# Editing a Minibinder Against Release Factor Glutamine Methyltransferase, Step by Step

The target is the N-terminal domain-containing protein of release factor glutamine methyltransferase from Prevotella sp., possibly a single domain of it, and the binder is a 66-residue minibinder.

Target sequence: MKYETLWHRLTGIYDTDEAKAIVRWMLDVRFGLSLTDIVCGKIDEMSETEQSELEAMMQRLEKAEPVQYVVGIAEFCGRTFHVEPGVLIPRPETGELCRWIVESIAVGTGAGV

Starting design: QAFYDIKIDFVEQLEKKENLSPDIQRNITDTKKYLKRLKKSGDISEDDKDTAMELVRDLIAAVRNQ

The predicted pose of the binder on its target:
């Protein structure tokens, strides 16, 4: 499984740079794989369960499901959070919203901006 | 060919820096291996060039930030 094969599947919905960033972020935070690991073939060394999970996540992304919901993780103020459907994600640039770090963060819209 | 030679030479220059973390040293080794594989294949796709550029940028950032 090549990095390029994965992000090319998303270019119907996301621009190229965004598709690349989504795939890299997802593989890093969900599966612990760096780009170096990916080009060395580490995706193929994952368990059958993990590879099936990756394929399912890719299919959801291709249907334009919000990235944070597909991965189940959001980043805010340099920290990662688990997210549930129906909870709004604060804008990262807004400092007064950093107090939400200790609370659950929901995805309002999945569109990359 | 010349693109990959330039990138390999640059990564080899990074490798000569002192006090590199073990993770960075491993990433350098893997990146060199990947670049040499692409050079040997002789098939120069824009996707492969873009991936190679991303890898080298990541290495530069990692060395600067250690």
């Amino acid at each position: 499984m090549k990095y390029e094969t994965l992000w090319h599947r998303l270019t119907g919905i996301y621009d190229t740079d965004e598709a690349k960033a989504i795939v890299r972020w997802m593989l890093d935070v969900r599966f612990g794989l760096s780009l170096t690991d990916i080009v060395c073939g580490k995706i193929d060394e994952m368990s059958e369960t993990e590879q099936s999970e990756l394929e399912a996540m890719m299919q959801r992304l291709e249907k334009a499901e919000p990235v944070q919901y597909v991965v189940g993780i959001a980043e805010f103020c340099g920290r990662t959070f688990h997210v549930e459907p129906g909870v709004l994600i604060p804008r990262p640039e807004t400092g007064e919203l950093c107090r939400w770090i200790v609370e659950s963060i929901a995805v309002g819209t999945g569109a990359g901006v | 060919q010349a693109f990959y030679d330039i990138k390999i030479d640059f990564v080899e220059q990074l490798e000569k820096k002192e006090n590199l973390s073990p993770d960075i040293q491993r990433n350098i080794t893997d990146t060199k291996k990947y670049l040499k594989r692409l050079k040997k294949s002789g098939d120069i796709s824009e996707d492969d060039k873009d991936t190679a550029m991303e890898l080298v940028r990541d290495l530069i950032a990692a060395v600067r930030n250690q």

Every structure and every change in binding described here was computed, not measured in a laboratory.

Step 1. The first edits were D30E and D47N, made together in the starting design. Asp30, on the binder's second helix, lay against the target's Thr36 and Cys40. Asp47, on the third helix, rested on the target's Glu4 and Trp7 and hydrogen-bonded to His8. The pair underperformed the starting design in silico by a wide margin, so the starting design remained the working design. No reliable placement of the variant emerged, so there are no new contacts to compare. D30E kept the charge on a longer side chain, while D47N removed a charge beside His8. Either change could have mattered, and the pair cannot separate them.

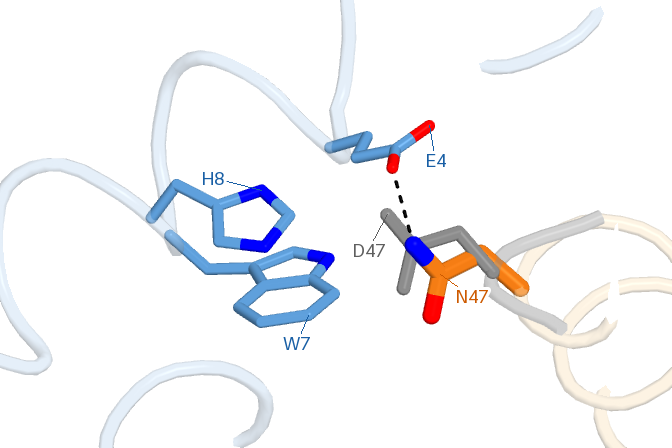
D47N on the binder, with the old side chain in gray, the new one in orange, and the target's Glu4, Trp7 and His8 in blue. Each close-up shows one of several predicted models, with close polar atoms joined by dashes; a bond that most other predictions lack is treated as absent in the text.

Step 2. D50W replaced a small acid on the binder's third helix with a large aromatic residue. Asp50 had formed a salt bridge with the target's Lys20. The edit was predicted to impair binding severely, and the working design did not change. The predicted complex lost its definition, leaving no trustworthy contacts for Trp50. A likely reason is that tryptophan has no negative charge to pair with Lys20, and it is also much bulkier than aspartate.

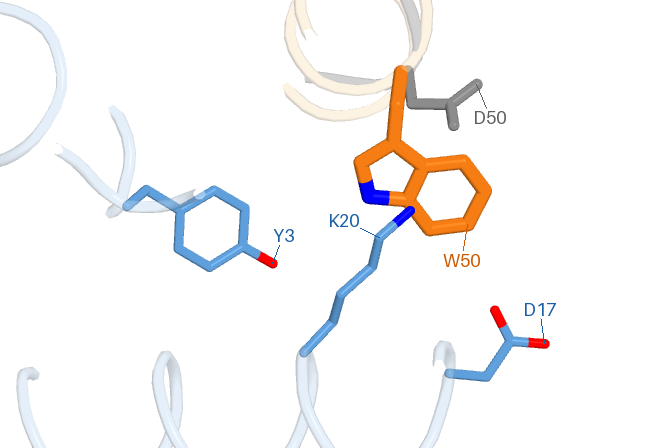
D50W laid onto the earlier design's pose, with the target's Tyr3, Asp17 and Lys20.

Step 3. R26A and T31I both fell on the binder's second helix. Arg26 had no lasting contact with the target, and Thr31 only grazed the target's Thr36. Together the edits were expected to hurt binding badly, and they were not carried forward. The variant could not be placed with confidence. The earlier contacts do not explain so large a drop, because neither residue was doing much at the interface. R26A removed a positive charge and T31I swapped a polar side chain for a nonpolar one, but the test does not show which was responsible.

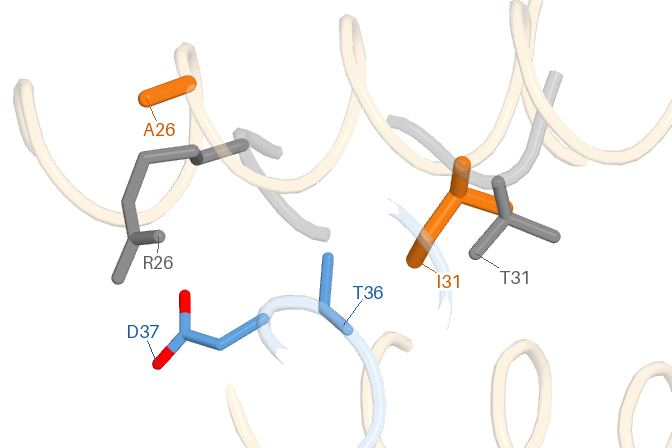
R26A and T31I on the binder's second helix, with the target's Thr36 and Asp37.

Step 4. D30I returned to the position beside the target's Thr36 and Cys40, this time exchanging the aspartate for a branched, nonpolar side chain. The edit outperformed the starting design in silico, by a clear but not dramatic margin, and D30I became part of the working design. Ile30 kept contact with the same two target residues. Nearby, the binder's Asn27 now touched Thr36, while Asp47 lost its contact with Trp7. The likely reason is that a nonpolar side chain suits packing at this spot better than a charged one, which had no positive partner there.

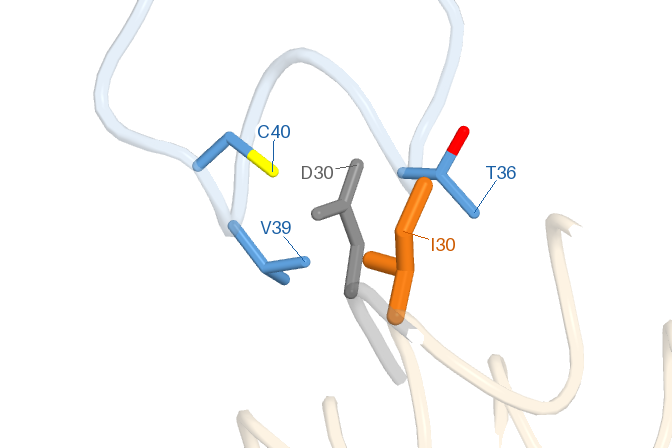
D30I on the binder, with the target's Thr36, Val39 and Cys40.

Step 5. R37K and K49F were tried together. Arg37, on the binder's second helix, used its side chain to hydrogen-bond to the backbone of the target's Val39. Lys49, on the third helix, had no steady contact with the target. The pair was predicted to impair binding by a large margin, and the working design kept Arg37 and Lys49. No dependable arrangement of the two chains was found. Lysine keeps the positive charge of arginine but has a different hydrogen-bonding group, and phenylalanine turns a charged position into a greasy one. Either edit, or both, could lie behind the loss.

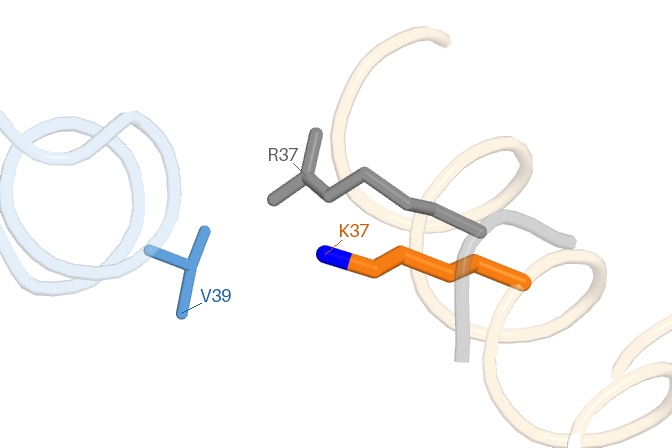
R37K on the binder, with the target's Val39.

Step 6. D48V changed an acid on the binder's third helix to a small nonpolar residue. Asp48 sat near the target's Glu4, and two negative charges close together would normally repel. Even so, the valine variant fared far worse in the predictions, and Asp48 stayed. The model gave no credible pose for Val48. The listed contacts do not account for this result, since removing a like charge might have been expected to help. What can be said is that relieving the apparent clash of charges with a nonpolar residue was not favored.

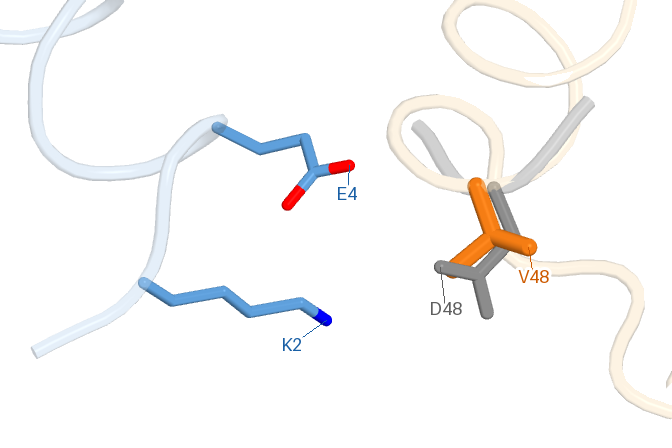
D48V laid onto the earlier design's pose, with the target's Lys2 and Glu4.

Step 7. E54P targeted a busy residue on the binder's third helix. Glu54 hydrogen-bonded to the target's Tyr3, touched Tyr3, Lys20 and Leu35, and formed a salt bridge with Arg24. Proline there was expected to hurt binding greatly, and the edit was dropped. The complex no longer had a believable predicted form. Two losses probably combined: proline carries no acid to pair with Arg24, and it tends to disrupt helices when placed within them.

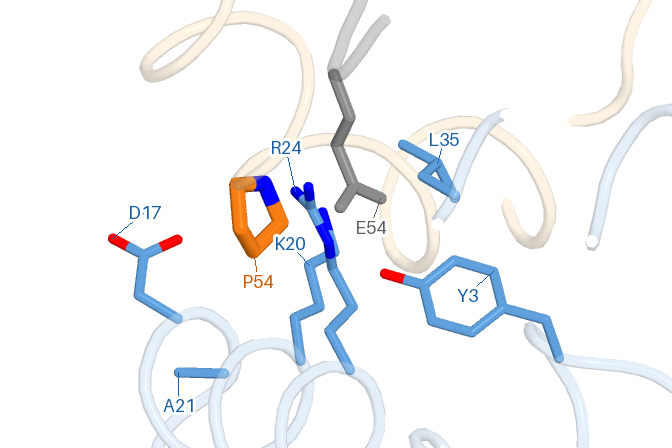
E54P laid onto the earlier design's pose, with the target's Tyr3, Asp17, Lys20, Ala21, Arg24 and Leu35.

Step 8. E54Q and D58A altered two acids on the same helix. Glu54 had the contacts just described, and Asp58 formed its own salt bridge with the target's Arg24. The double edit underperformed the working design in silico by a wide margin, so both acids were retained. There was no settled pose from which to read new contacts. Glutamine is close to glutamate in size but uncharged, and alanine is small and nonpolar, so the pair removed both negative charges facing Arg24. That is a plausible cause, though the share owed to each edit is unknown.

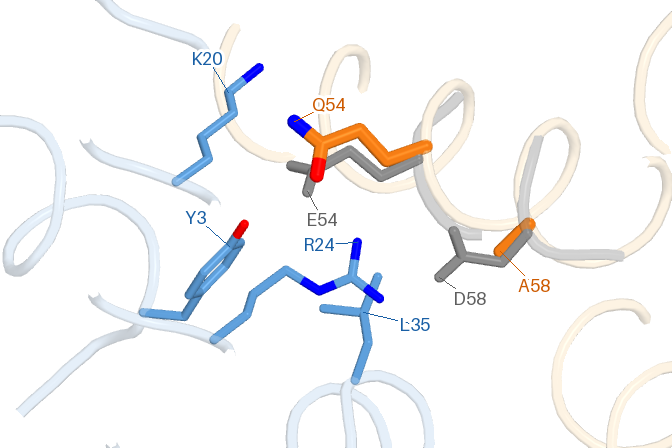
E54Q and D58A laid onto the earlier design's pose, with the target's Tyr3, Lys20, Arg24 and Leu35.

Step 9. Y34F and L55V were conservative changes to two packing residues. Tyr34, on the binder's second helix, lay against the target's Val39. Leu55, on the third helix, contacted Leu35, Thr36 and Val39. Despite their mildness, the edits together were predicted to impair binding strongly, and the working design was left alone. The variant's position on the target was too uncertain to interpret. Phenylalanine lacks tyrosine's hydroxyl group, and valine is smaller than leucine, so it may fill less of the space beside the target's nonpolar residues. The pairing leaves open which change counted.

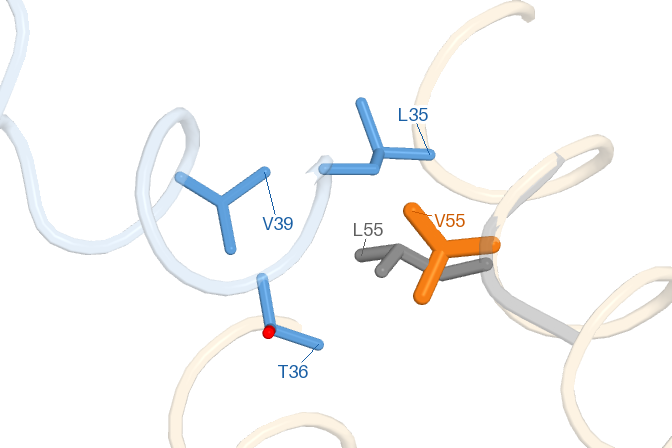
L55V laid onto the earlier design's pose, with the target's Leu35, Thr36 and Val39.

Step 10. K17R and M53R both introduced arginine, the first in a binder loop and the second on the third helix. Neither Lys17 nor Met53 had a steady contact with the target. The pair was predicted to improve binding, by a clear margin, and both edits joined D30I in the working design. Neither new arginine made a steady contact with the target either, so the interface does not explain the gain. K17R kept a positive charge, whereas M53R replaced a nonpolar side chain with a charged one. An effect on the binder itself is possible, but nothing here demonstrates it.

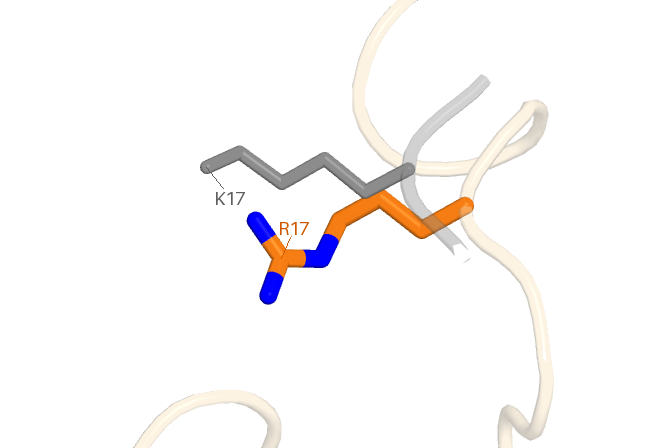
K17R in a binder loop, where no target residue is close enough to be drawn.

Step 11. E54D shortened the side chain at position 54 while keeping its negative charge. In the working design, Glu54 hydrogen-bonded to the target's Tyr3, packed against it, and formed a salt bridge with Arg24. The shorter acid was expected to be much worse for binding, and Glu54 was kept. Asp54 had no pose firm enough to support a list of contacts. Since charge was preserved, the likely problem is reach: aspartate is shorter than glutamate and may not serve Tyr3 and Arg24 equally well.

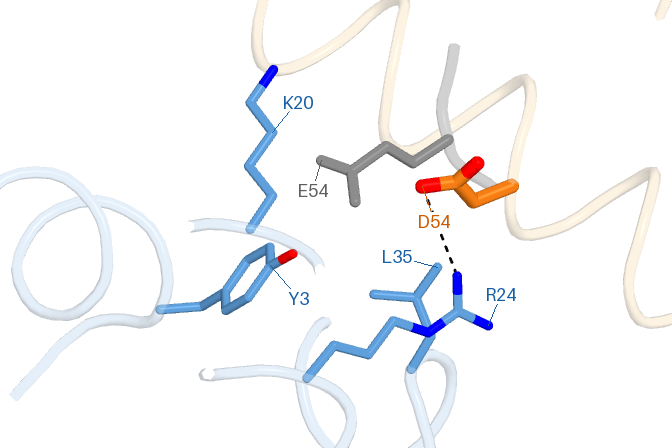
E54D on the binder, with the target's Tyr3, Lys20, Arg24 and Leu35.

Step 12. D48K and D58W replaced two acids on the binder's third helix. By this stage Asp48 formed a salt bridge with the target's Lys2, while still lying near the like-charged Glu4. Asp58 was paired with Arg24. The combined variant did far worse in silico, and neither edit was adopted. Its binding mode could not be assigned with any assurance. Lysine at position 48 would place a positive charge near Lys2, and tryptophan at position 58 gives up the charge opposite Arg24. Both are reasonable suspects, but they were not tested apart.

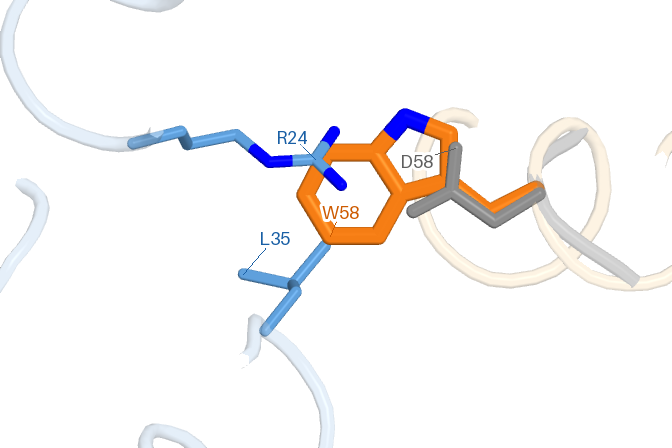
D58W laid onto the earlier design's pose, with the target's Arg24 and Leu35.

Step 13. E15Q removed a negative charge from the binder's first helix while nearly preserving the side chain's size. Glu15 had no steady contact with the target. The edit was predicted to leave binding about the same, and the working design kept Glu15. Gln15 likewise made no steady contact. This fits a position away from the interface, where a modest change in charge has little to act on.

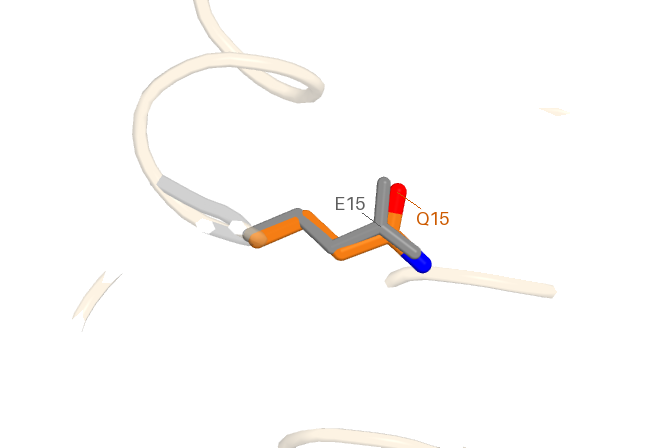
E15Q on the binder's first helix, where no target residue is close enough to be drawn.

Step 14. D48K and D50Q were combined on the third helix. Asp48 had its salt bridge with the target's Lys2 and its uneasy closeness to Glu4, and Asp50 had its salt bridge with Lys20. Together the edits were expected to hurt binding by a large margin, so the two aspartates remained. The prediction offered no firm docking of the variant. The pair took away both negative charges that faced target lysines, which probably weakened the electrostatic match, although the contribution of each edit is unresolved.

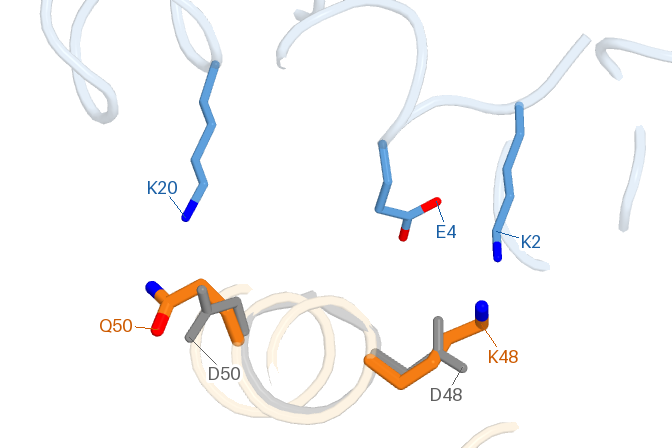
D48K and D50Q laid onto the earlier design's pose, with the target's Lys2, Glu4 and Lys20.

Step 15. D50E and E54A came as a pair. Asp50 was bridged to the target's Lys20, and Glu54 served Tyr3 and Arg24. The variant underperformed heavily in silico, and the working design stood. Its interface could not be modelled convincingly. E54A removed an acid along with most of its side chain, which would cost the contacts with Tyr3 and Arg24. D50E kept the charge but lengthened the side chain, and whether that change is harmful cannot be judged from this pair.

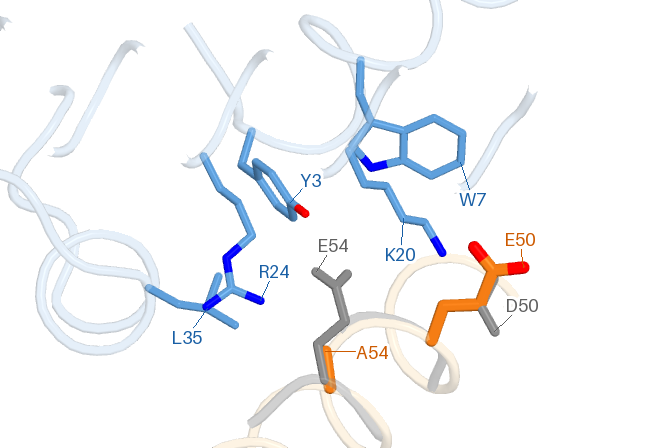
D50E and E54A laid onto the earlier design's pose, with the target's Tyr3, Trp7, Lys20, Arg24 and Leu35.

Step 16. D50Q was then tested alone. Asp50 still held its salt bridge with the target's Lys20, and glutamine would offer a polar but uncharged side chain in its place. Binding was predicted to be greatly impaired, and Asp50 stayed. Again the complex could not be placed reliably. With no other edit present, the change belongs to position 50, and the loss of the charge facing Lys20 is the simplest explanation. Glutamine's greater length may also contribute.

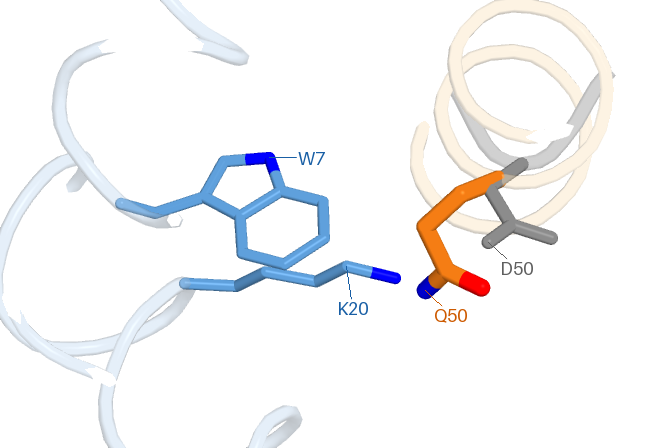
D50Q laid onto the earlier design's pose, with the target's Trp7 and Lys20.

Step 17. D50N and D58E were made together. Asparagine closely matches aspartate in size but has no charge, so D50N put the salt bridge with the target's Lys20 at risk. D58E retained the acid facing Arg24 on a longer side chain. The pair fared far worse in the predictions and was set aside. No contacts could be read with confidence. The missing charge at position 50 is a likely contributor, but an effect of the longer acid at position 58 cannot be excluded.

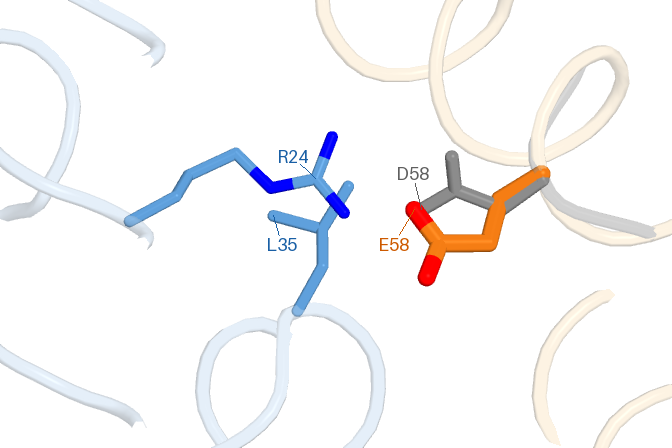
D58E laid onto the earlier design's pose, with the target's Arg24 and Leu35.

Step 18. N27D and T31I changed two positions on the binder's second helix. Asn27 hydrogen-bonded to the target's Thr36 and packed against it, and Thr31 only brushed the same residue. The pair outperformed the working design in silico by a clear margin, and both edits were carried forward. Asp27 still packed on Thr36 but no longer hydrogen-bonded to it, and Ile31 made only slight contact. Elsewhere, the binder's Arg26 gained a salt bridge with Asp37, Asp47 exchanged Glu4 for Trp7, and Glu54 touched Leu35, while Arg37 lost its hydrogen bond to Val39's backbone. The new salt bridge may explain part of the gain, but the two edits cannot be credited separately.

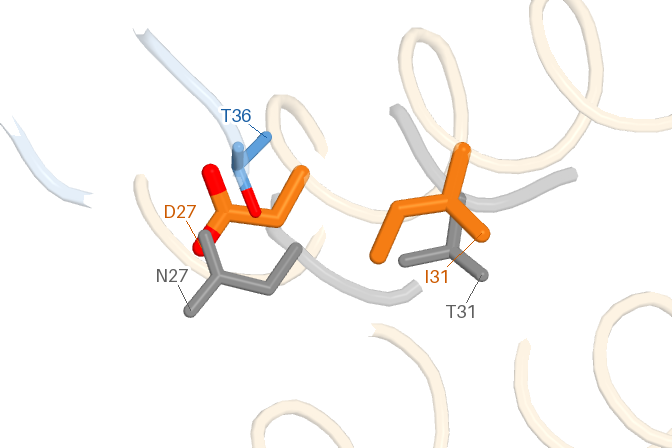
N27D and T31I on the binder's second helix, with the target's Thr36.

Step 19. I31V and D50K were tried on the updated working design. Ile31 had its slight contact with the target's Thr36, and Asp50 its salt bridge with Lys20. The variant was expected to bind far less well, and it was not adopted. The pose was too unsure to describe. D50K would set one positive charge against another at Lys20, a probable source of trouble, whereas I31V merely trimmed a nonpolar side chain. Still, the two were tested only together.

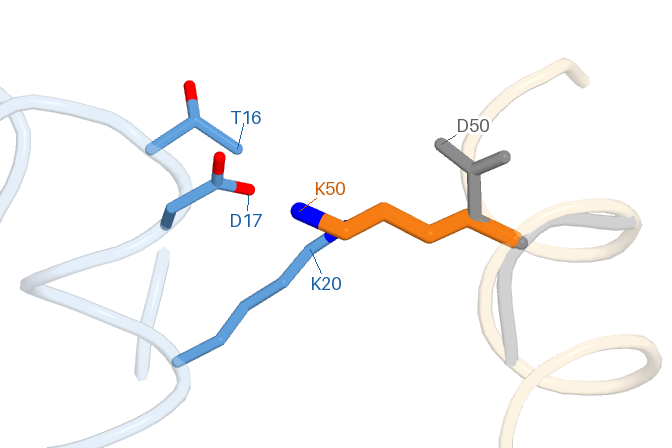
D50K laid onto the earlier design's pose, with the target's Thr16, Asp17 and Lys20.

The best design overall is therefore the one reached at step 18, carrying K17R, N27D, D30I, T31I and M53R. It is predicted to bind far better than the starting design.

Final design: QAFYDIKIDFVEQLEKRENLSPDIQRDITIIKKYLKRLKKSGDISEDDKDTARELVRDLIAAVRNQ

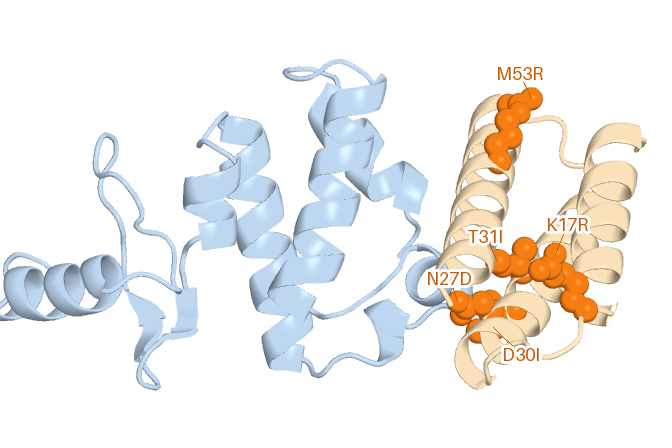
The whole final complex, with the target in pale blue, the binder in pale orange, and the side chains that differ from the start shown as orange spheres.

What this target wants, according to the predictions, is a binder with acids on one helix and nonpolar packing beside them. The clearest needs are at positions 50 and 54 of the binder's third helix. Position 50 favors aspartate facing the target's Lys20: tryptophan and glutamine each failed alone in the model, and every other replacement failed in company. Position 54 favors glutamate, whose length and charge suit Tyr3 and Arg24, since both proline and the shorter aspartate did badly alone. Asp58, also facing Arg24, is best kept, though it was only ever changed alongside another residue. Asp48 also merits keeping, because valine alone was strongly disfavored, even if nearby Glu4 makes the reason unclear.

On the second helix, position 30 favors nonpolar isoleucine against Thr36 and Cys40. Tyr34 and Leu55 supply further packing around Val39 and are sensible to preserve, although they were tested only as a pair. Asp47, next to Trp7 and His8, and Arg26, opposite Asp37, are likewise worth keeping, with the same caution about paired edits. Arg37 is less clear: its replacement came with K49F, and the best design no longer shows its hydrogen bond. Aspartate at 27 and isoleucine at 31 were favored together, yet T31I had fared badly beside R26A in an earlier design, so its value may depend on its surroundings.

The predictions advise against removing negative charge opposite Lys20 and Arg24, shortening Glu54, or placing proline there. Away from the contact surface there is more freedom, as E15Q suggests, and the gain from K17R with M53R shows that such positions can still matter for reasons the contacts do not reveal.